Biochemist: The target is the Caenorhabditis protein CBR-GLRX-22: MGGASSTPPKPTLSEHSKKIAEEVKEHAVVLYTKDGCGYCVKAKNELYEDGIHYTEKNLNTVAKVFPDPQEYIKGLMDLTRQRTVPQIFICGKFVGGYTELNALRPNLAKILETCSVDHGETLRREFTSKI

The starting nanobody, numbered sequentially along its chain, is: QVQLVESGGGLVQAGGSLRLSCAASGITSDDVRNGWYRQAPGKERELVAGIILIYGVAYYADSVKGRFTISRDNAKNTVYLQMNSLKPEDTAVYYCAAIDYSGVPYEYWGQGTQVTVSS

Here is the predicted structure of the unmutated complex.
């Protein structure tokens, strides 16, 4: 997905953007989806086939719980710079949509070993060597 | 400031090869997605190839898989696009892009370089 045709000033992140940035760090794999999204189905099937747990946040459902659902969606898209779904976060980092997930597939399990948050695992790092 | 400077475009016969370069300066984060995009006359800009730097993973549009290779020289902050088996359909202006996700996300674009593939 290409950027805008101009080089505007950096946007100020909304409170929705900031909360989303925190939420995606709570799970190893987070997908933002919509109803009727074929690439969202492909992404989920791929993760399921590989035995990878993911947290799905369906934007159609999110709209029902917020008084300002369009501002929430804008907050997500300002954070990712992508207008299409799925929008996929791995280890708290935005990686893109299905094309990017598919490219990561051979290495995804290894990448997930480096997450600070996953299915109960702790990121392998320096503090375990301080005994 | 961030600057992206493309080079390596030109005229080439079908079946030939070109190597595009994108020299980046001013980006100090490794939470960056580098990419090449192209735009043919009358068409929208489309993804060609990209690299997710933190994972070292390259990805490609279906139309170029097996023919194009994206790579990065980290010491030079330069991204390359090796384009082999070129077809007339590859004729376009090719743009280098970087999306820096550190702090407030921001997109940087080069000025573009013309690639023309003749029959």
């Amino acid at each position: 997905m290409g950027g805008a045709s101009s080089t505007p000033p950096k946007p100020t992140l909304s409170e929705h953007s900031k909360k989303i940035a925190e939420e995606v760090k709570e799970h190893a794999v987070v997908l933002y989806t919509k109803d009727g999204c074929g690439y969202c189905v492909k992404a989920k099937n791929e993760l399921y086939e590989d035995g990878i747990h993911y947290t799905e946040k369906n934007l159609n459902t999110v709209a029902k719980v917020f008084p300002d659902p369009q501002e929430y969606i804008k907050g997500l898209m300002d954070l990712t710079r992508q207008r299409t779904v799925p929008q996929i976060f791995i280890c708290g980092k935005f990686v893109g949509g299905y094309t990017e997930l598919n490219a990561l597939r051979p290495n995804l399990a290894k990448i997930l070993e480096t997450c600070s948050v996953d299915h109960g695992e702790t990121l392998r790092r320096e503090f375990t060597s301080k005994i | 400031q961030v600057q992206l400077v493309e080079s390596g475009g030109g005229l080439v016969q079908a079946g030939g090869s070109l190597r595009l370069s994108c020299a980046a300066s001013g980006i100090t984060s490794d939470d960056v997605r580098n990419g090449w995009y192209r735009q043919a006359p009358g068409k929208e800009r489309e993804l060609v190839a990209g690299i997710i730097l933190i994972y070292g993973v390259a990805y490609y549009a279906d139309s170029v898989k097996g023919r194009f290779t994206i790579s990065r020289d980290n010491a030079k902050n330069t991204v390359y696009l090796q384009m082999n088996s070129l077809k007339p359909e590859d004729t376009a202006v090719y743009y280098c892009a970087a999306i820096d996700y550190s702090g407030v996300p921001y997109e940087y674009w080069g000025q573009g370089t013309q690639v023309t593939v003749s029959s």

Structural biologist: All structures and binding effects here are computed, reflecting a model's judgment of the interface rather than measurement.

Biochemist: What do Asp31Ser in CDR1 and Tyr55Thr in CDR2 do together?

Structural biologist: Predicted affinity is far lower, so the start remains the working design. Asp31 forms a salt bridge with target Lys93, while Tyr55 hydrogen-bonds to the target's Ile90 backbone and covers Val95, Leu104 and Ile111. The candidate has no reliable placement, and neither mutation can be singled out.

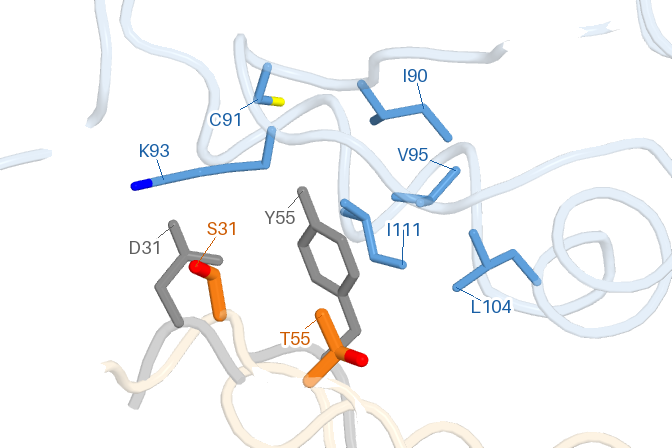
Asp31Ser and Tyr55Thr overlaid on the earlier pose near Lys93, Val95 and Leu104, with old side chains gray, new ones orange and target residues blue. Dashes in these pictures mark polar contacts in a single prediction; the text goes by what most predictions agree on, which may be fewer bonds.

Biochemist: And Ile54Leu, in CDR2?

Structural biologist: It is predicted to bind better and becomes the working design. Isoleucine touches target Lys93, whereas leucine has no consistent partner, and binder Ile52 loses target Val95. These contacts don't explain the gain.

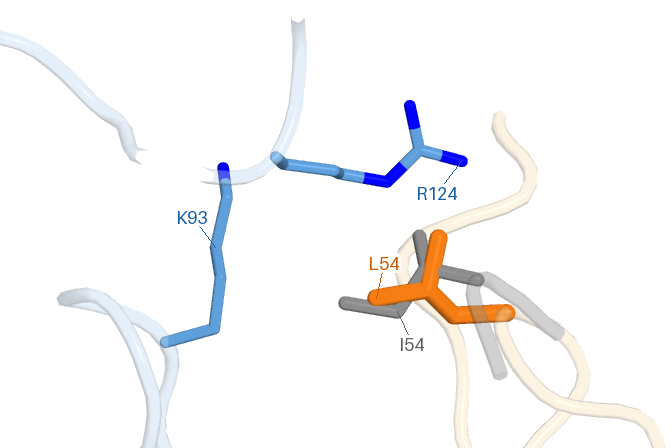
Ile54Leu with target Lys93 and Arg124.

Biochemist: What about Tyr59Trp, further along CDR2?

Structural biologist: That is computed to be strongly unfavorable and is dropped. Both rings lie against target Thr99 and Glu100, but binder Ile52 trades target Leu104 for Val95. The larger ring may shift the loop.

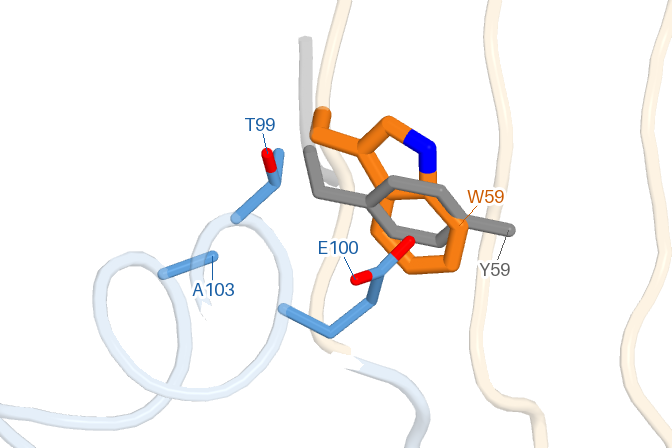
Tyr59Trp with target Thr99, Glu100 and Ala103.

Biochemist: How does Val57Leu fare in the same loop?

Structural biologist: It underperforms badly in silico, so valine stays. Either residue meets the target helix at Ala103 and Leu104. With leucine, however, binder Arg33 loses its salt bridge to target Glu100, and Ile52 and Tyr59 lose contacts too. The extra length probably props neighbors away from the helix.

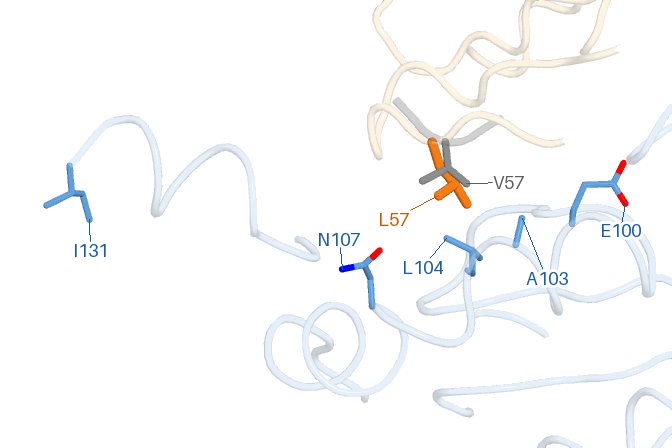
Val57Leu with target Glu100, Ala103 and Leu104.

Biochemist: And Ile52Leu, also in CDR2?

Structural biologist: This mutation is expected to enhance affinity and is carried forward. Isoleucine touches target Glu100 and Leu104; leucine keeps only Leu104, while binder Arg33 now nestles against Glu100. Moving the branch point may leave the arginine more room.

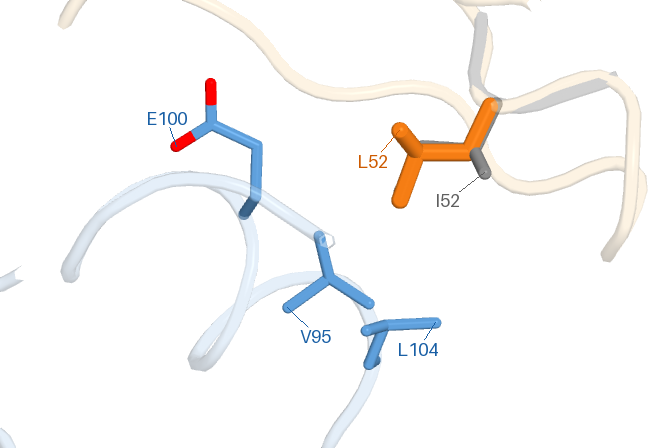
Ile52Leu with target Val95, Glu100 and Leu104.

Biochemist: What does Glu107Tyr do in CDR3?

Structural biologist: It is predicted to bind much worse and is set aside. Glutamate rests against target Arg81 in a salt bridge, which neutral tyrosine cannot form. The model finds no convincing arrangement for this candidate, suggesting that the charge pair helps anchor CDR3.

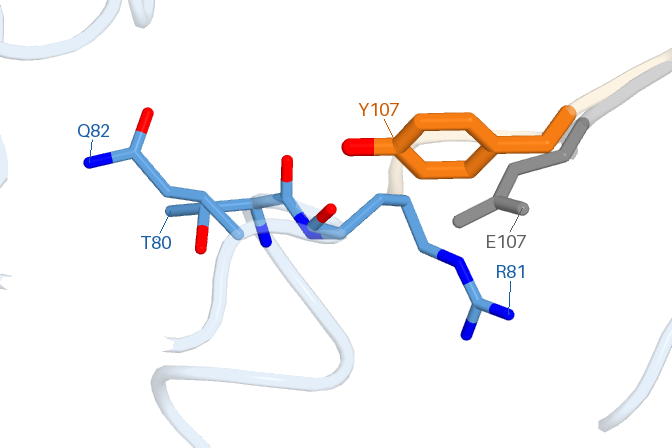
Glu107Tyr overlaid on the earlier pose beside target Thr80, Arg81 and Gln82.

Biochemist: Suppose Tyr55Pro is combined with Val57Ser?

Structural biologist: Predicted affinity is much lower, and neither is kept. Tyr55 covers target Leu104 and Ile111, and Val57 meets Ala103 and Leu104. Proline only grazes Ile111, and serine merely brushes Leu104 and Ile111. Binder Arg33 also loses its hydrogen bond to the target's Val95 backbone. Together they likely leave the hydrophobic patch poorly covered.

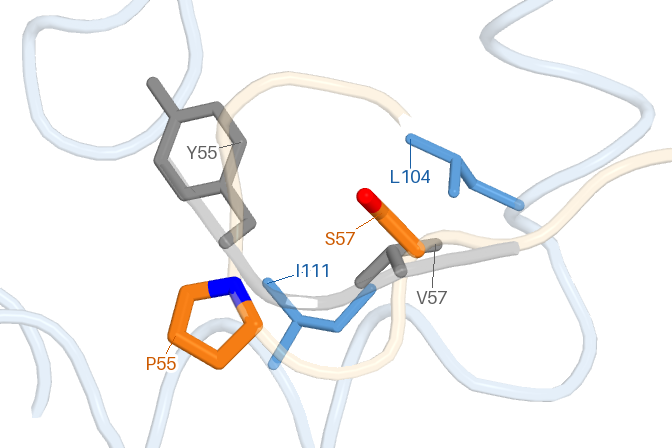
Tyr55Pro and Val57Ser near target Leu104 and Ile111, with the old binder overlaid on the new pose.

Biochemist: How about Tyr55Trp with the CDR3 mutation Tyr101Gln?

Structural biologist: The pair is expected to reduce affinity, leaving the working design unchanged. Tryptophan adds target Val95 to tyrosine's contacts. Tyr101 touches target Thr80 and Phe94 and hydrogen-bonds to the Thr80 backbone; glutamine keeps only Phe94, bonding to that backbone instead. Binder Arg33 loses its bonds to target Val95 and Glu100, which may matter, but either mutation could be responsible.

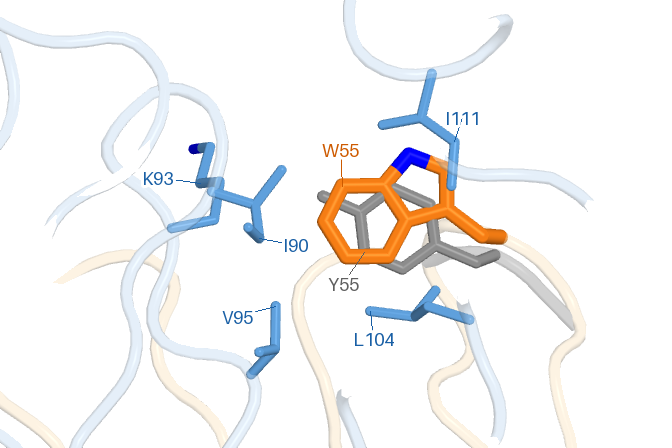
Tyr55Trp with target Val95, Leu104 and Ile111.

Biochemist: What happens with Tyr59Leu?

Structural biologist: It falls far short of the working design in silico and is dropped. Leucine still reaches target Thr99 and Glu100, yet binder Arg33 loses its Val95 hydrogen bond and Leu52 slips off target Leu104. Tyrosine's flat ring may seat the loop in a way that hydrophobicity alone cannot.

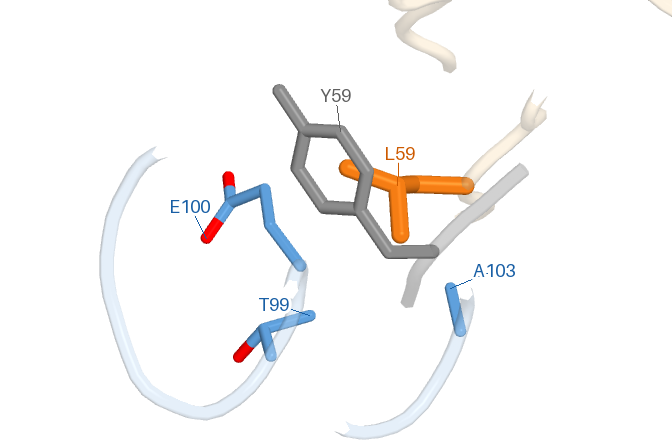
Tyr59Leu with target Thr99, Glu100 and Ala103.

Biochemist: And Tyr55Trp together with Tyr59Lys?

Structural biologist: The combination is computed to be highly unfavorable and isn't retained. Tryptophan extends tyrosine's reach to target Lys93 and Val95. Lysine keeps target Thr99 and Glu100 and adds a salt bridge to the latter. Meanwhile binder Leu52 loses target Leu104, and Pro105 loses target Leu13. This candidate alone cannot apportion the effect.

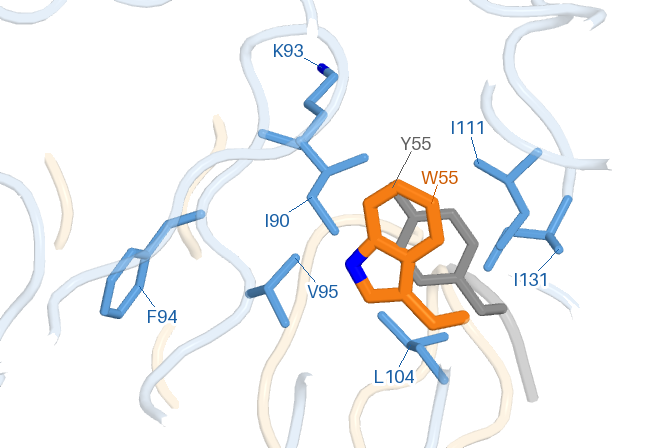
Tyr55Trp with target Lys93, Val95, Leu104 and Ile111.

Biochemist: What about Pro105Leu, in CDR3?

Structural biologist: A large drop in affinity is predicted, so proline stays. It sits against target Leu13, Leu79 and Arg81, while leucine retains only Arg81. Nearby, binder Ile99 loses Arg81 and Val104 loses Leu13. Proline's compact, rigid ring probably shapes the loop for this surface.

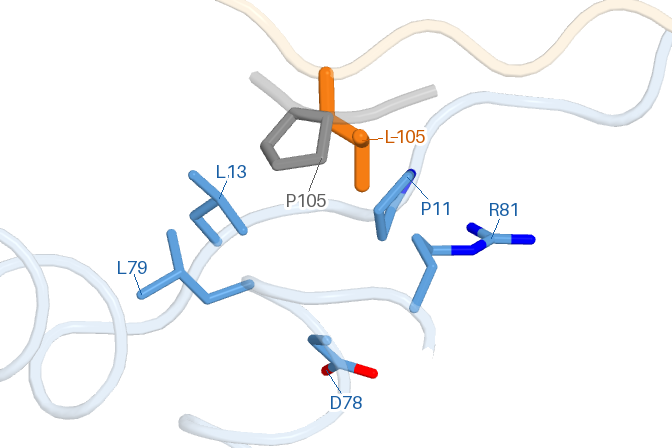
Pro105Leu with target Leu13, Leu79 and Arg81.

Biochemist: What does Tyr59Lys do alone?

Structural biologist: It is predicted to bind far worse and is discarded. The salt bridge to target Glu100 appears again, as do the losses at binder Leu52 and Pro105, so lysine could account for the earlier pair's result without tryptophan. Like leucine and tryptophan here, it loosens binder residue 52 from target Leu104, hinting that tyrosine's particular shape matters more than an added charge.

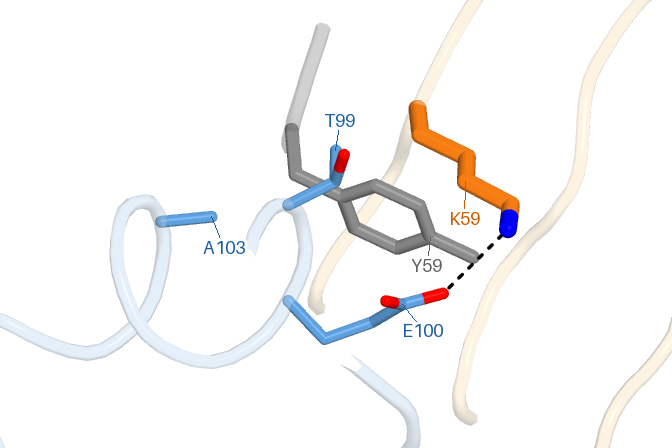
Tyr59Lys with target Thr99, Glu100 and Ala103.

Biochemist: And Ile99Gly, in CDR3?

Structural biologist: That is expected to reduce affinity sharply, so isoleucine remains. It leans on target Arg81, and with glycine the binder cannot be placed with confidence. Removing the side chain may both take away that support and make the loop too flexible.

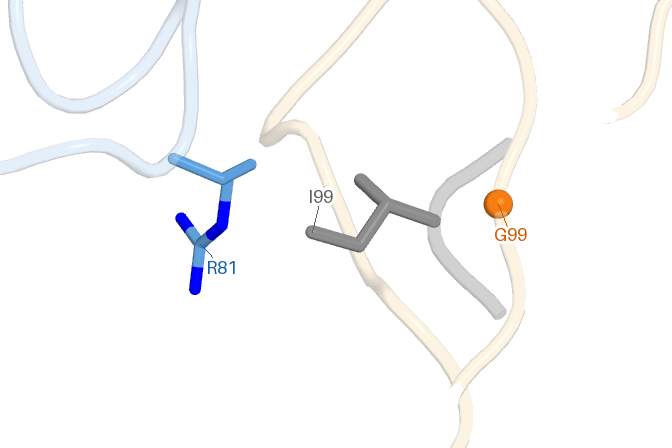
Ile99Gly overlaid on the earlier pose beside target Arg81.

Biochemist: How does Leu52Met compare?

Structural biologist: Predicted affinity is essentially unchanged, and leucine is kept. Methionine preserves the contact with target Leu104 and adds Glu100, while binder Arg33 fits less closely against Glu100. The position seems to tolerate a flexible hydrophobic chain.

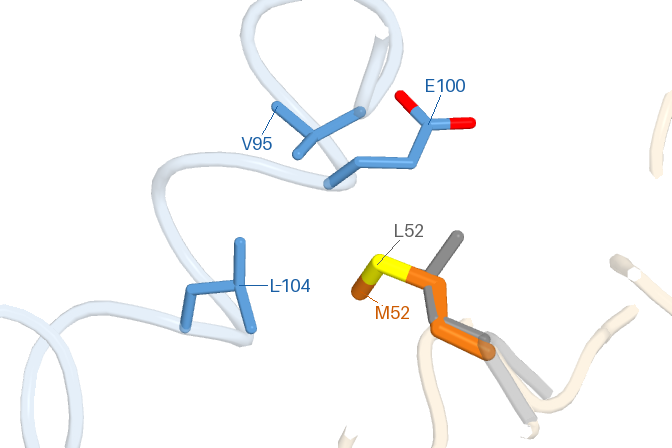
Leu52Met with target Val95, Glu100 and Leu104.

Biochemist: What about Arg33Lys with Asn34Ile, in CDR1?

Structural biologist: This candidate outperforms in silico and becomes the working design. Lysine preserves arginine's hydrogen bond to the target's Val95 backbone and its salt bridge to Glu100, and also lies against Val95. Binder Leu52 gains contact with Glu100. Neither asparagine nor isoleucine at 34 steadily touches the target. The slimmer lysine may fit better, or isoleucine may support the loop indirectly; their contributions can't be separated.

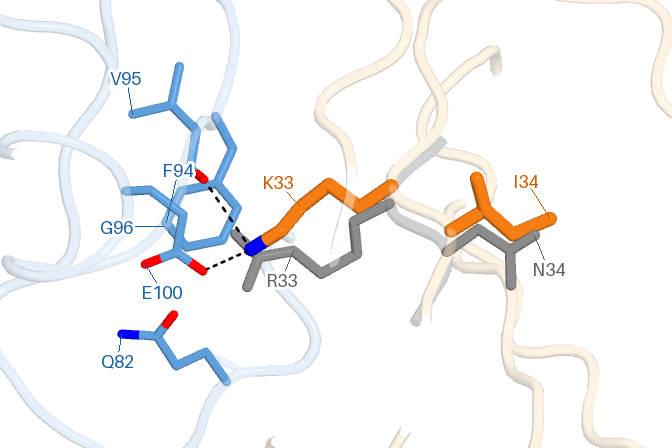
Arg33Lys and Asn34Ile with target Phe94, Val95 and Glu100.

Biochemist: And Tyr55Asn?

Structural biologist: It is computed to be unfavorable, so tyrosine stays. Asparagine scarcely reaches target Leu104 and Ile111, which the ring covers, and binder Lys33 and Leu52 both lose side-chain contact with target Val95. A short polar group seems ill suited to this hydrophobic patch.

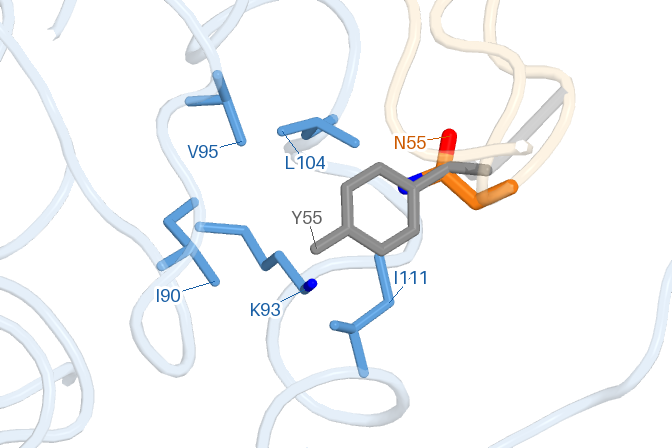
Tyr55Asn with target Val95, Leu104 and Ile111.

Biochemist: Which design comes out best overall?

Structural biologist: The one carrying Arg33Lys, Asn34Ile, Ile52Leu and Ile54Leu. It has a confidently modelled interface and is predicted to bind far better than the start: QVQLVESGGGLVQAGGSLRLSCAASGITSDDVKIGWYRQAPGKERELVAGILLLYGVAYYADSVKGRFTISRDNAKNTVYLQMNSLKPEDTAVYYCAAIDYSGVPYEYWGQGTQVTVSS

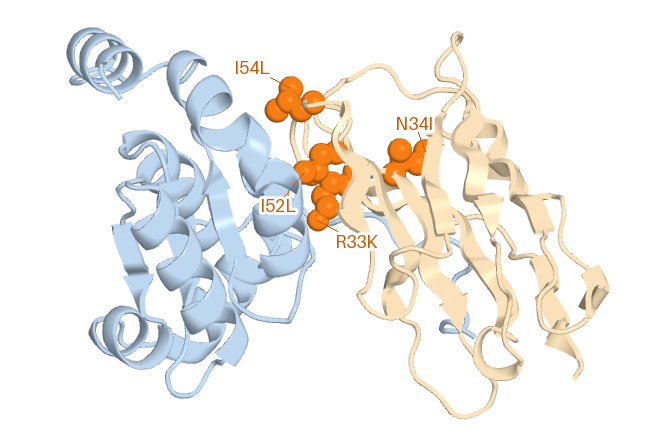
The final complex, with the target pale blue, the binder pale orange and side chains differing from the start as orange spheres.

Biochemist: So what does this target want from a binder?

Structural biologist: The predictions favor hydrophobic cover over the target's Val95, Ala103, Leu104 and Ile111: leucine or methionine at binder position 52, tyrosine at 55 and a compact valine at 57. They prefer leucine at 54, for unclear reasons, and tyrosine at 59 against target Thr99 and Glu100.

Charges are matched in the best model: binder Asp31 with target Lys93, Lys33 with Glu100, and Glu107 with Arg81. Lys33, favored in company with Ile34, also bonds to the target's Val95 backbone. In CDR3, binder Ile99 and Pro105 join Glu107 around target Arg81, while Tyr101 meets target Thr80 and Phe94.

The predictions argue against shrinking binder residue 55 or 99, enlarging 57, replacing Tyr59 or Pro105, and removing the charge at 107. Even an extra salt bridge can accompany lower predicted affinity when neighboring contacts loosen.